# Side-chain substitutions in a minibinder for Nodulation protein A

The target is Nodulation protein A from Mesorhizobium sp.

Target sequence: MRSAVQWRLCWENDLQLTDHVELSDFFRKIYGRIGSFDAKPFEGGRSWAGARPEVRLIASDAQGIAAHVGILRRFIKVGEVDFLVAELGLYGVRPDLEKLGISFSMRMVHPVLQQLAVPFAFGTVRHAMRSHVERFCREGIAAIVPGVKVRSSRANVHHDLPSTRLEDVIVLVSPIGRSIDEWPPGDVIDRNGSEL

Starting binder sequence: SIFEELNRYALIDKLLYILSFLLSKKDLKKIAKELIKAVDSPEKIVKVFVKYFAPKVKDPDIIEKNKDLKEALNFLKDQGYGEDYQKFFDEER

Predicted structure:
Amino acid sequence: MRSAVQWRLCWENDLQLTDHVELSDFFRKIYGRIGSFDAKPFEGGRSWAGARPEVRLIASDAQGIAAHVGILRRFIKVGEVDFLVAELGLYGVRPDLEKLGISFSMRMVHPVLQQLAVPFAFGTVRHAMRSHVERFCREGIAAIVPGVKVRSSRANVHHDLPSTRLEDVIVLVSPIGRSIDEWPPGDVIDRNGSEL
Amino acid sequence: SIFEELNRYALIDKLLYILSFLLSKKDLKKIAKELIKAVDSPEKIVKVFVKYFAPKVKDPDIIEKNKDLKEALNFLKDQGYGEDYQKFFDEER
């Protein structure tokens, strides 16, 4: 019998040390499959790599953490416009659940985004994931912003690398009670910090 | 509550995943909108799902021949939606 999977909202200041340790173990497993560099920030019980989430959506079952997405309200600058978004990131799904419909969807964050009262959700993904995120665009829940690059700070754990970088990534946005046409023009998005 | 609403949206995602074995991506976009309109209750969500699912699986071999579809559907039933699913499935037949 498969155990029940339930999503919960957890504010960052409500997490205990044991939660951070459990999350760090989860992320090391997920990101370690990509490579040791991607898992490195999660050593020592750290449950975030760059920017720290404000709130987390965590799925759990009898085996522990099943899936995760982090959310952070932040100001970003798109061209000449500085405005508030909810950045989504720090995504993971436990491998045994990937084929069973547990995968994160931007639809699932809808009630949280409405409570956060932001005009857009914002996220970046590597180009290798383009076909995956194009499904969300075809489902009508997000749009790719073409022709942009993202300026980000590096996570402190990589202190020997340059402090900022200009990334060529896929930018994915989801309007919250707005039209995608309201997204500001610009070819550089300044994250004003590290990636979530 | 926000927790109950999160899980209703998670249910919609699971149902769209199941439908993705049977329907085009264009059809899924339309159905997703209808499922979101039903987000008020899990019962309404499952009813919309079955409306689109039952006609596509009138031949029981469709489910039996697709291991991933069968596993995803059984997972949905095990998550506490099996009674509503069966009720509405029987009504559509």

All structures and binding outcomes here are predicted by computation, and none is measured.

## 1. Y17I

Problem: The starting design is the first reference. What happens when Y17I replaces an aromatic side chain in binder helix 1 with a smaller, branched one?

Solution: The candidate ranks lower, and Y17 stays. Isoleucine lacks tyrosine's ring and hydroxyl, but neither design is placed reliably on the target, so contacts cannot explain the loss.

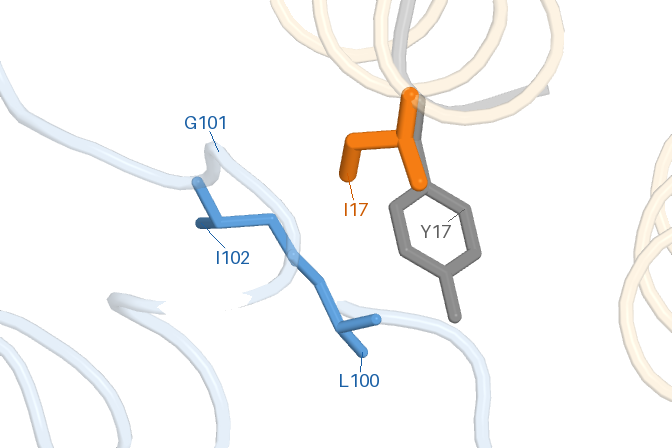
Y17I near target L100, G101 and I102, with the old binder overlaid on the new pose (old side chain gray, new orange, target residues blue). In every panel, a dashed line is a polar contact in that particular model; the description keeps to bonds found in a majority of the models.

## 2. I36D

Problem: I36D exchanges a hydrophobic residue in binder helix 2 for an acidic one. How does it compare?

Solution: It is probably a predicted loss, so I36 is retained. Both binding modes are uncertain. Aspartate generally suits helices and hydrophobic packing poorly, so the cost may lie in the binder's own fold.

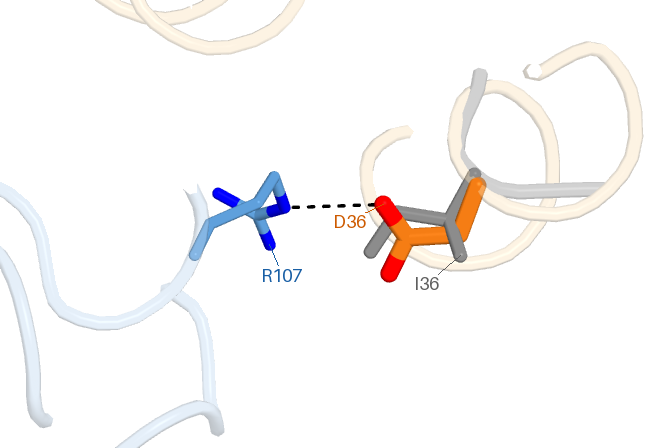
I36D, shown with target R107.

## 3. E5M

Problem: How does E5M, which trades a negative charge in binder helix 1 for a flexible, nonpolar side chain, affect the ranking?

Solution: The candidate underperforms in silico and is set aside. With no trustworthy arrangement of either complex, the cause remains open.

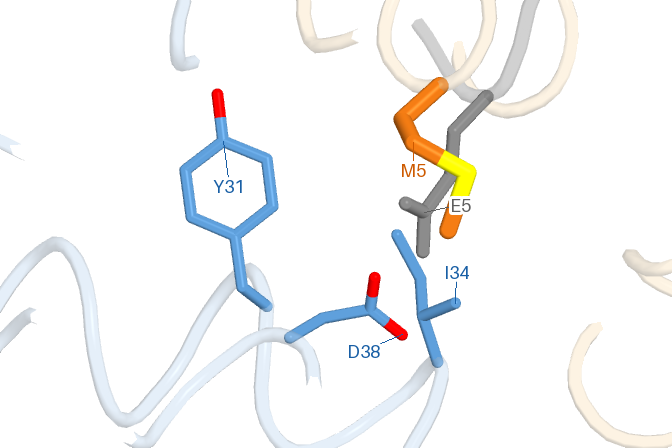
E5M with target Y31, I34 and D38, the old binder superimposed on the new pose.

## 4. D13E

Problem: D13E keeps a negative charge in binder helix 1 but lengthens the side chain by one carbon. Does that matter?

Solution: Predicted affinity is lower, and D13 remains. This suggests that length or shape matters here, although neither model is reliable enough to show why.

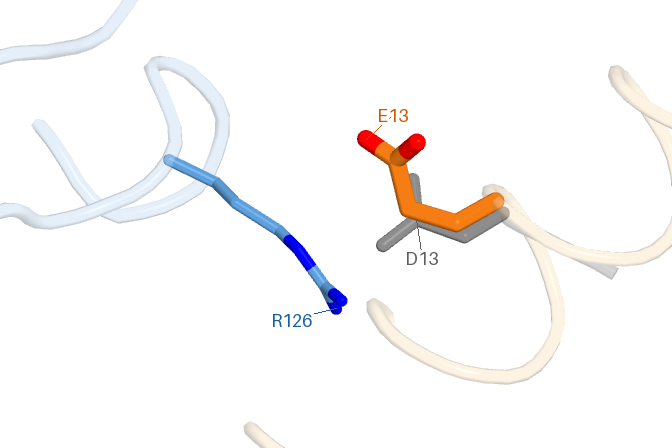
D13E with target R126, the old binder laid over the new pose.

## 5. K14L

Problem: What follows when K14L replaces a positive charge in binder helix 1 with a hydrophobic side chain?

Solution: The result is a predicted gain, and K14L becomes the reference. The binder, previously without a dependable placement, now has one, with L14 just grazing target L100 and I102. Leucine plausibly suits these nonpolar neighbors better than lysine does, though such light contact may not explain the whole gain.

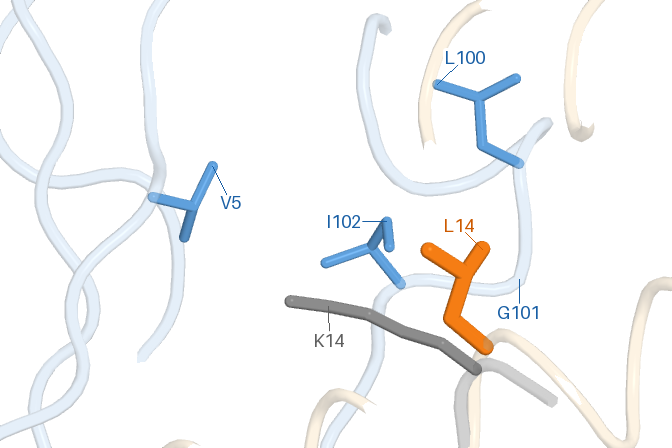
K14L, shown with target V5, L100, G101 and I102.

## 6. F3Y

Problem: F3Y adds a hydroxyl to a ring near the start of binder helix 1. How does it fare against K14L alone?

Solution: The ranking is essentially unchanged, so the reference stands. Binder F3 rests against target strand residues R8 and L9, whereas Y3 rests against L9 and hydrogen-bonds to target Q115. Elsewhere, binder L6 gains contact with target W7, while binder N7 loses its hydrogen bond to target Q6. These changes may roughly cancel.

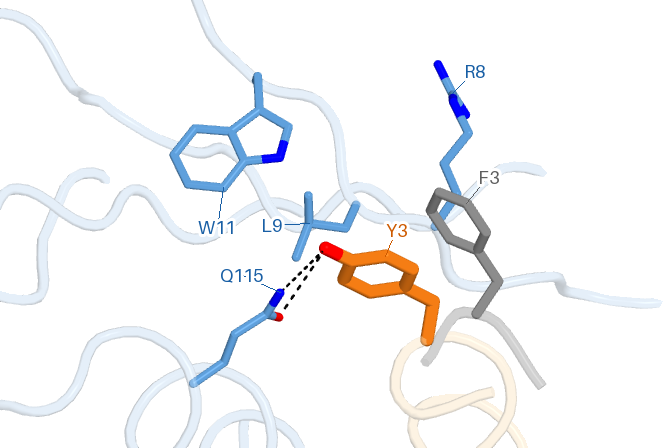
F3Y, shown with target R8, L9, W11 and Q115.

## 7. Q79Y

Problem: In binder helix 5, Q79Y puts an aromatic ring in place of an amide. What is the effect?

Solution: The candidate ranks far lower, and Q79 is kept. The glutamine hydrogen-bonds to the backbone of target S3 and V5 and lies against A4, all in the N-terminal loop. With tyrosine, the binder's placement becomes uncertain. A bulky, rigid ring probably cannot reproduce the amide's fit to this backbone.

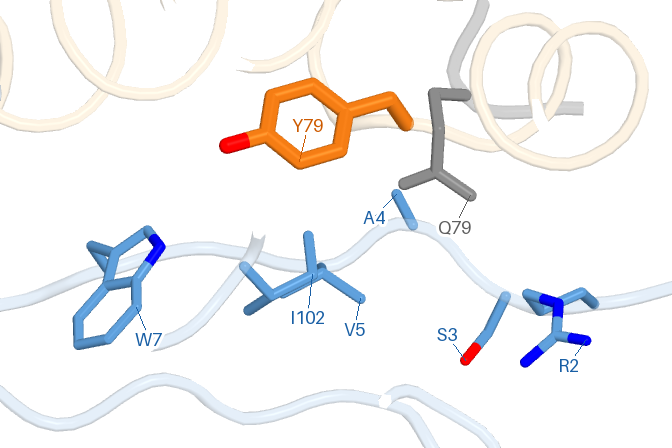
Q79Y, shown with target R2, S3, A4, V5, W7 and I102.

## 8. F75L

Problem: F75L makes a side chain in binder helix 5 smaller while keeping it hydrophobic. Where does this candidate rank?

Solution: It suffers a large predicted loss and is dropped. Binder F75 nestles among target R2, V5, L97, L100 and I102, spanning the N-terminal loop and a neighboring nonpolar patch. The leucine version has no well-defined binding mode, suggesting that this site needs the ring's size or flat shape.

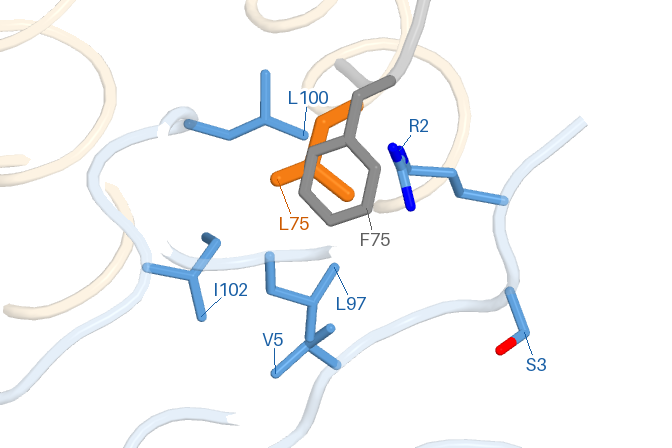
F75L, shown with target R2, S3, V5, L97, L100 and I102.

## 9. F3N

Problem: F3N swaps a ring in binder helix 1 for a short polar amide. How does the calculation respond?

Solution: Predicted affinity is much higher, making K14L+F3N the reference. Where F3 leans on target R8 and L9, N3 keeps the R8 contact and hydrogen-bonds to the L9 backbone. Since phenylalanine and tyrosine rank alike, the likely advantage is a compact polar group positioned to meet the strand's backbone.

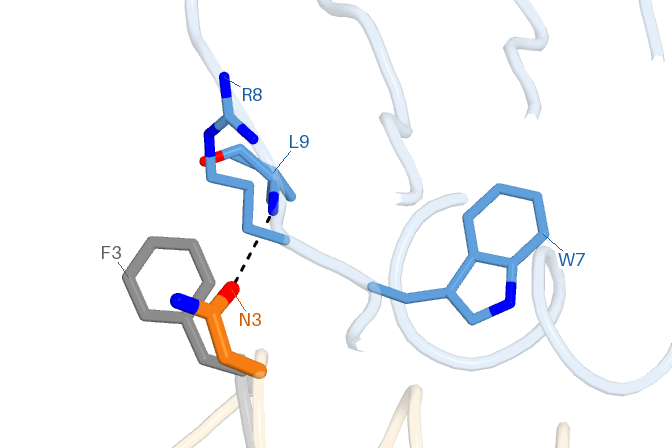
F3N, shown with target W7, R8 and L9.

## 10. K25D

Problem: K25D reverses a charge in binder helix 2. What does it do on top of K14L+F3N?

Solution: It outperforms the reference in silico and is carried forward. Binder K25 lies against target helix residue R138, bringing two positive charges together. D25 keeps the contact and forms a salt bridge, which probably outweighs its proximity to the negative target E139.

Other shifts may contribute. Binder Y9 gains contact with target H110, and binder D13 gains hydrogen bonds to the backbone of target S105 and M106, although binder L6 loses contact with target M108.

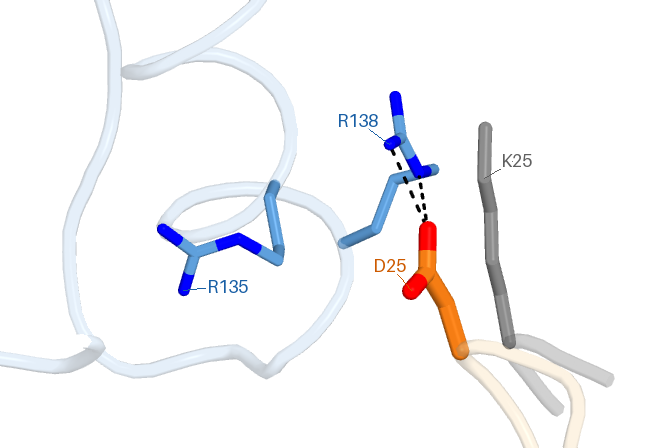
K25D, shown with target R135 and R138.

## 11. A32D

Problem: A32D replaces a methyl side chain in binder helix 2 with an acidic one. How does it compare with K14L+F3N+K25D?

Solution: The calculation disfavors it, so A32 stays. Alanine only brushes target R107, whereas aspartate presses against it and forms a salt bridge. Binder L14 also gains contact with target G101.

However, binder I2 and Y9 lose their respective contacts with target P111 and H110, and binder D13 loses its hydrogen bond to the target S105 backbone. The new charge pair apparently does not repay the disturbance elsewhere.

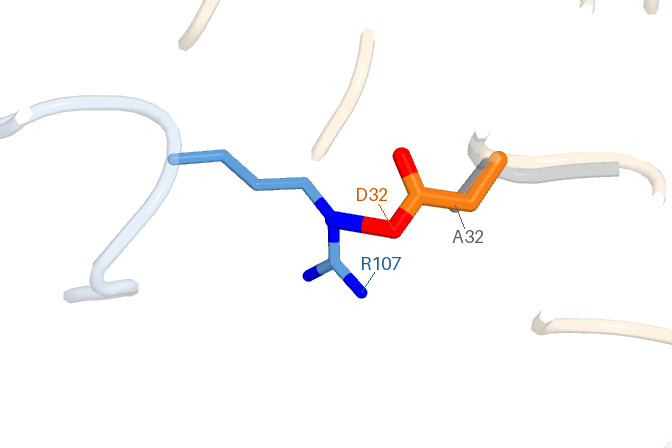
A32D, shown with target R107.

## 12. L16I

Problem: What comes of L16I, which moves the branch point of a hydrophobic side chain in binder helix 1?

Solution: Predicted affinity is about the same, and the reference keeps L16. Both side chains sit against target F104 and R107, suggesting that either shape fits. Binder Y9 loses contact with target H110, and binder D13 loses its bond to the target S105 backbone. Those losses have little apparent cost here, so they are unlikely to explain the A32D result by themselves.

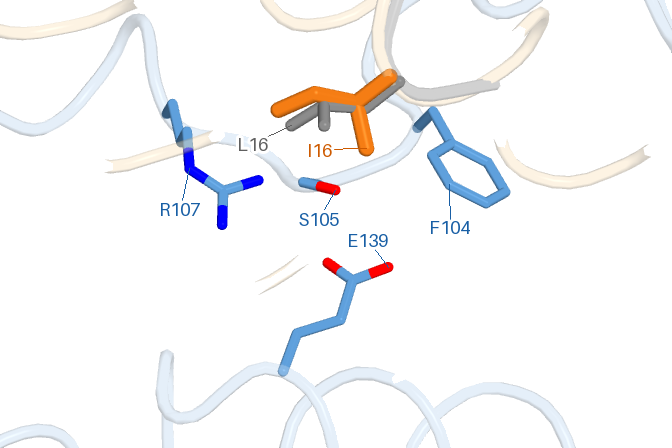
L16I, shown with target F104, S105, R107 and E139.

## 13. N7L

Problem: N7L exchanges an amide in binder helix 1 for a nonpolar group of similar size. Which way does the prediction move?

Solution: The candidate is strongly disfavored by the calculation, and N7 remains. Asparagine contacts target strand residues Q6 and W7, hydrogen-bonding to Q6 and to the W7 backbone. Leucine still touches W7 but can make neither bond.

Packing also shifts: binder I2 moves from target P111 to V112, binder A10 meets target W7 and M108, and binder L6 and Y9 lose target L9 and H110, respectively. The missing hydrogen bonds are the likeliest cause of the drop.

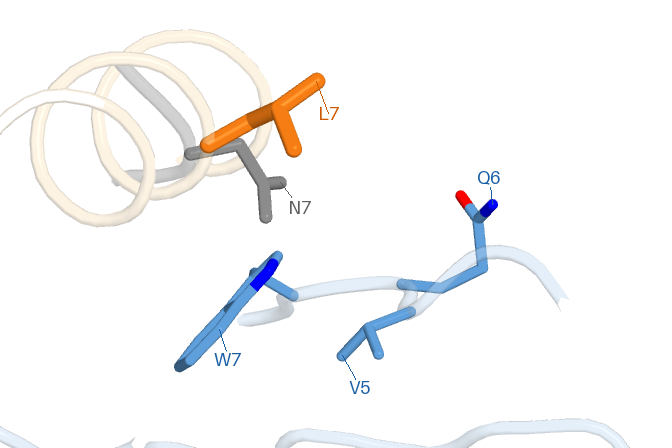
N7L, shown with target V5, Q6 and W7.

## 14. D13L

Problem: How does the design fare when D13L turns an acidic position in binder helix 1 hydrophobic?

Solution: It ranks lower, leaving the reference unchanged. Binder D13 sits against target F104, S105 and R107, hydrogen-bonding to the S105 side chain and the backbone of S105, M106 and R107. Here a target loop enters a helix, where exposed backbone NH groups typically suit a carboxylate.

Leucine touches target R107 and M108 without those bonds. Binder L6 and A10 gain contact with target M108, but other interactions disappear, including the bond from binder N7 to target Q6. Since glutamate also ranks lower in the starting design, the position appears to need aspartate's short reach as well as its charge.

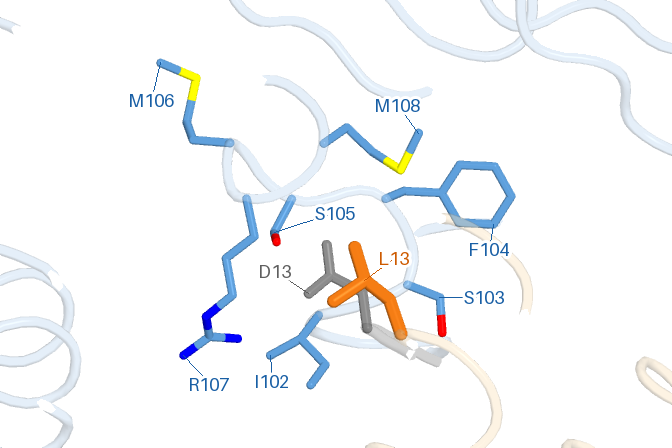
D13L, shown with target I102, S103, F104, S105, M106, R107 and M108.

## The resulting design and the target's preferences

The best design overall is K14L+F3N+K25D. It ranks far higher than the start, and its interface is predicted with confidence.

Final binder sequence: SINEELNRYALIDLLLYILSFLLSDKDLKKIAKELIKAVDSPEKIVKVFVKYFAPKVKDPDIIEKNKDLKEALNFLKDQGYGEDYQKFFDEER

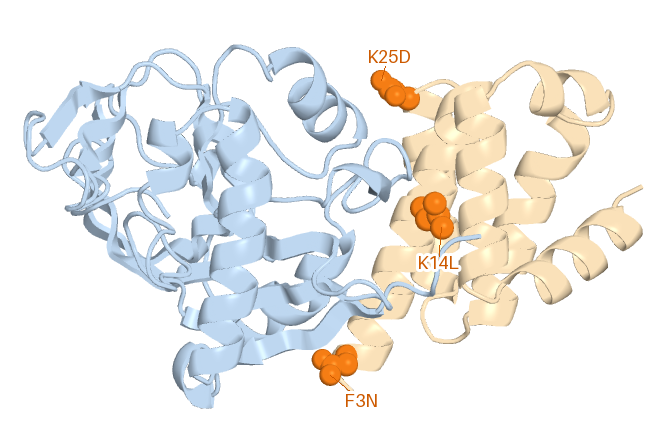
The final complex, with the target pale blue, the binder pale orange and the side chains that differ from the start as orange spheres.

The predictions favor polar side chains that fit the target's backbone: asparagines at binder positions 3 and 7 along the Q6–L9 strand, aspartate at 13 beside S105–R107, and glutamine at 79 on the N-terminal loop. They also favor aspartate at 25, opposite target R138.

Around target L100, I102 and F104, the favored binder residues are aromatic at 75 and 17, leucine at 14, and either leucine or isoleucine at 16. In the final model, binder Y17 lies against target K99, L100, G101 and F104 and hydrogen-bonds to the K99 backbone, which may explain its advantage over isoleucine.

The calculations argue against trading the hydrogen bonds at binder positions 7, 13 and 79 for nonpolar or aromatic bulk, lengthening D13, or removing the rings at 17 and 75. They also disfavor methionine at 5, probably aspartate at 36, and aspartate at 32 despite its salt bridge.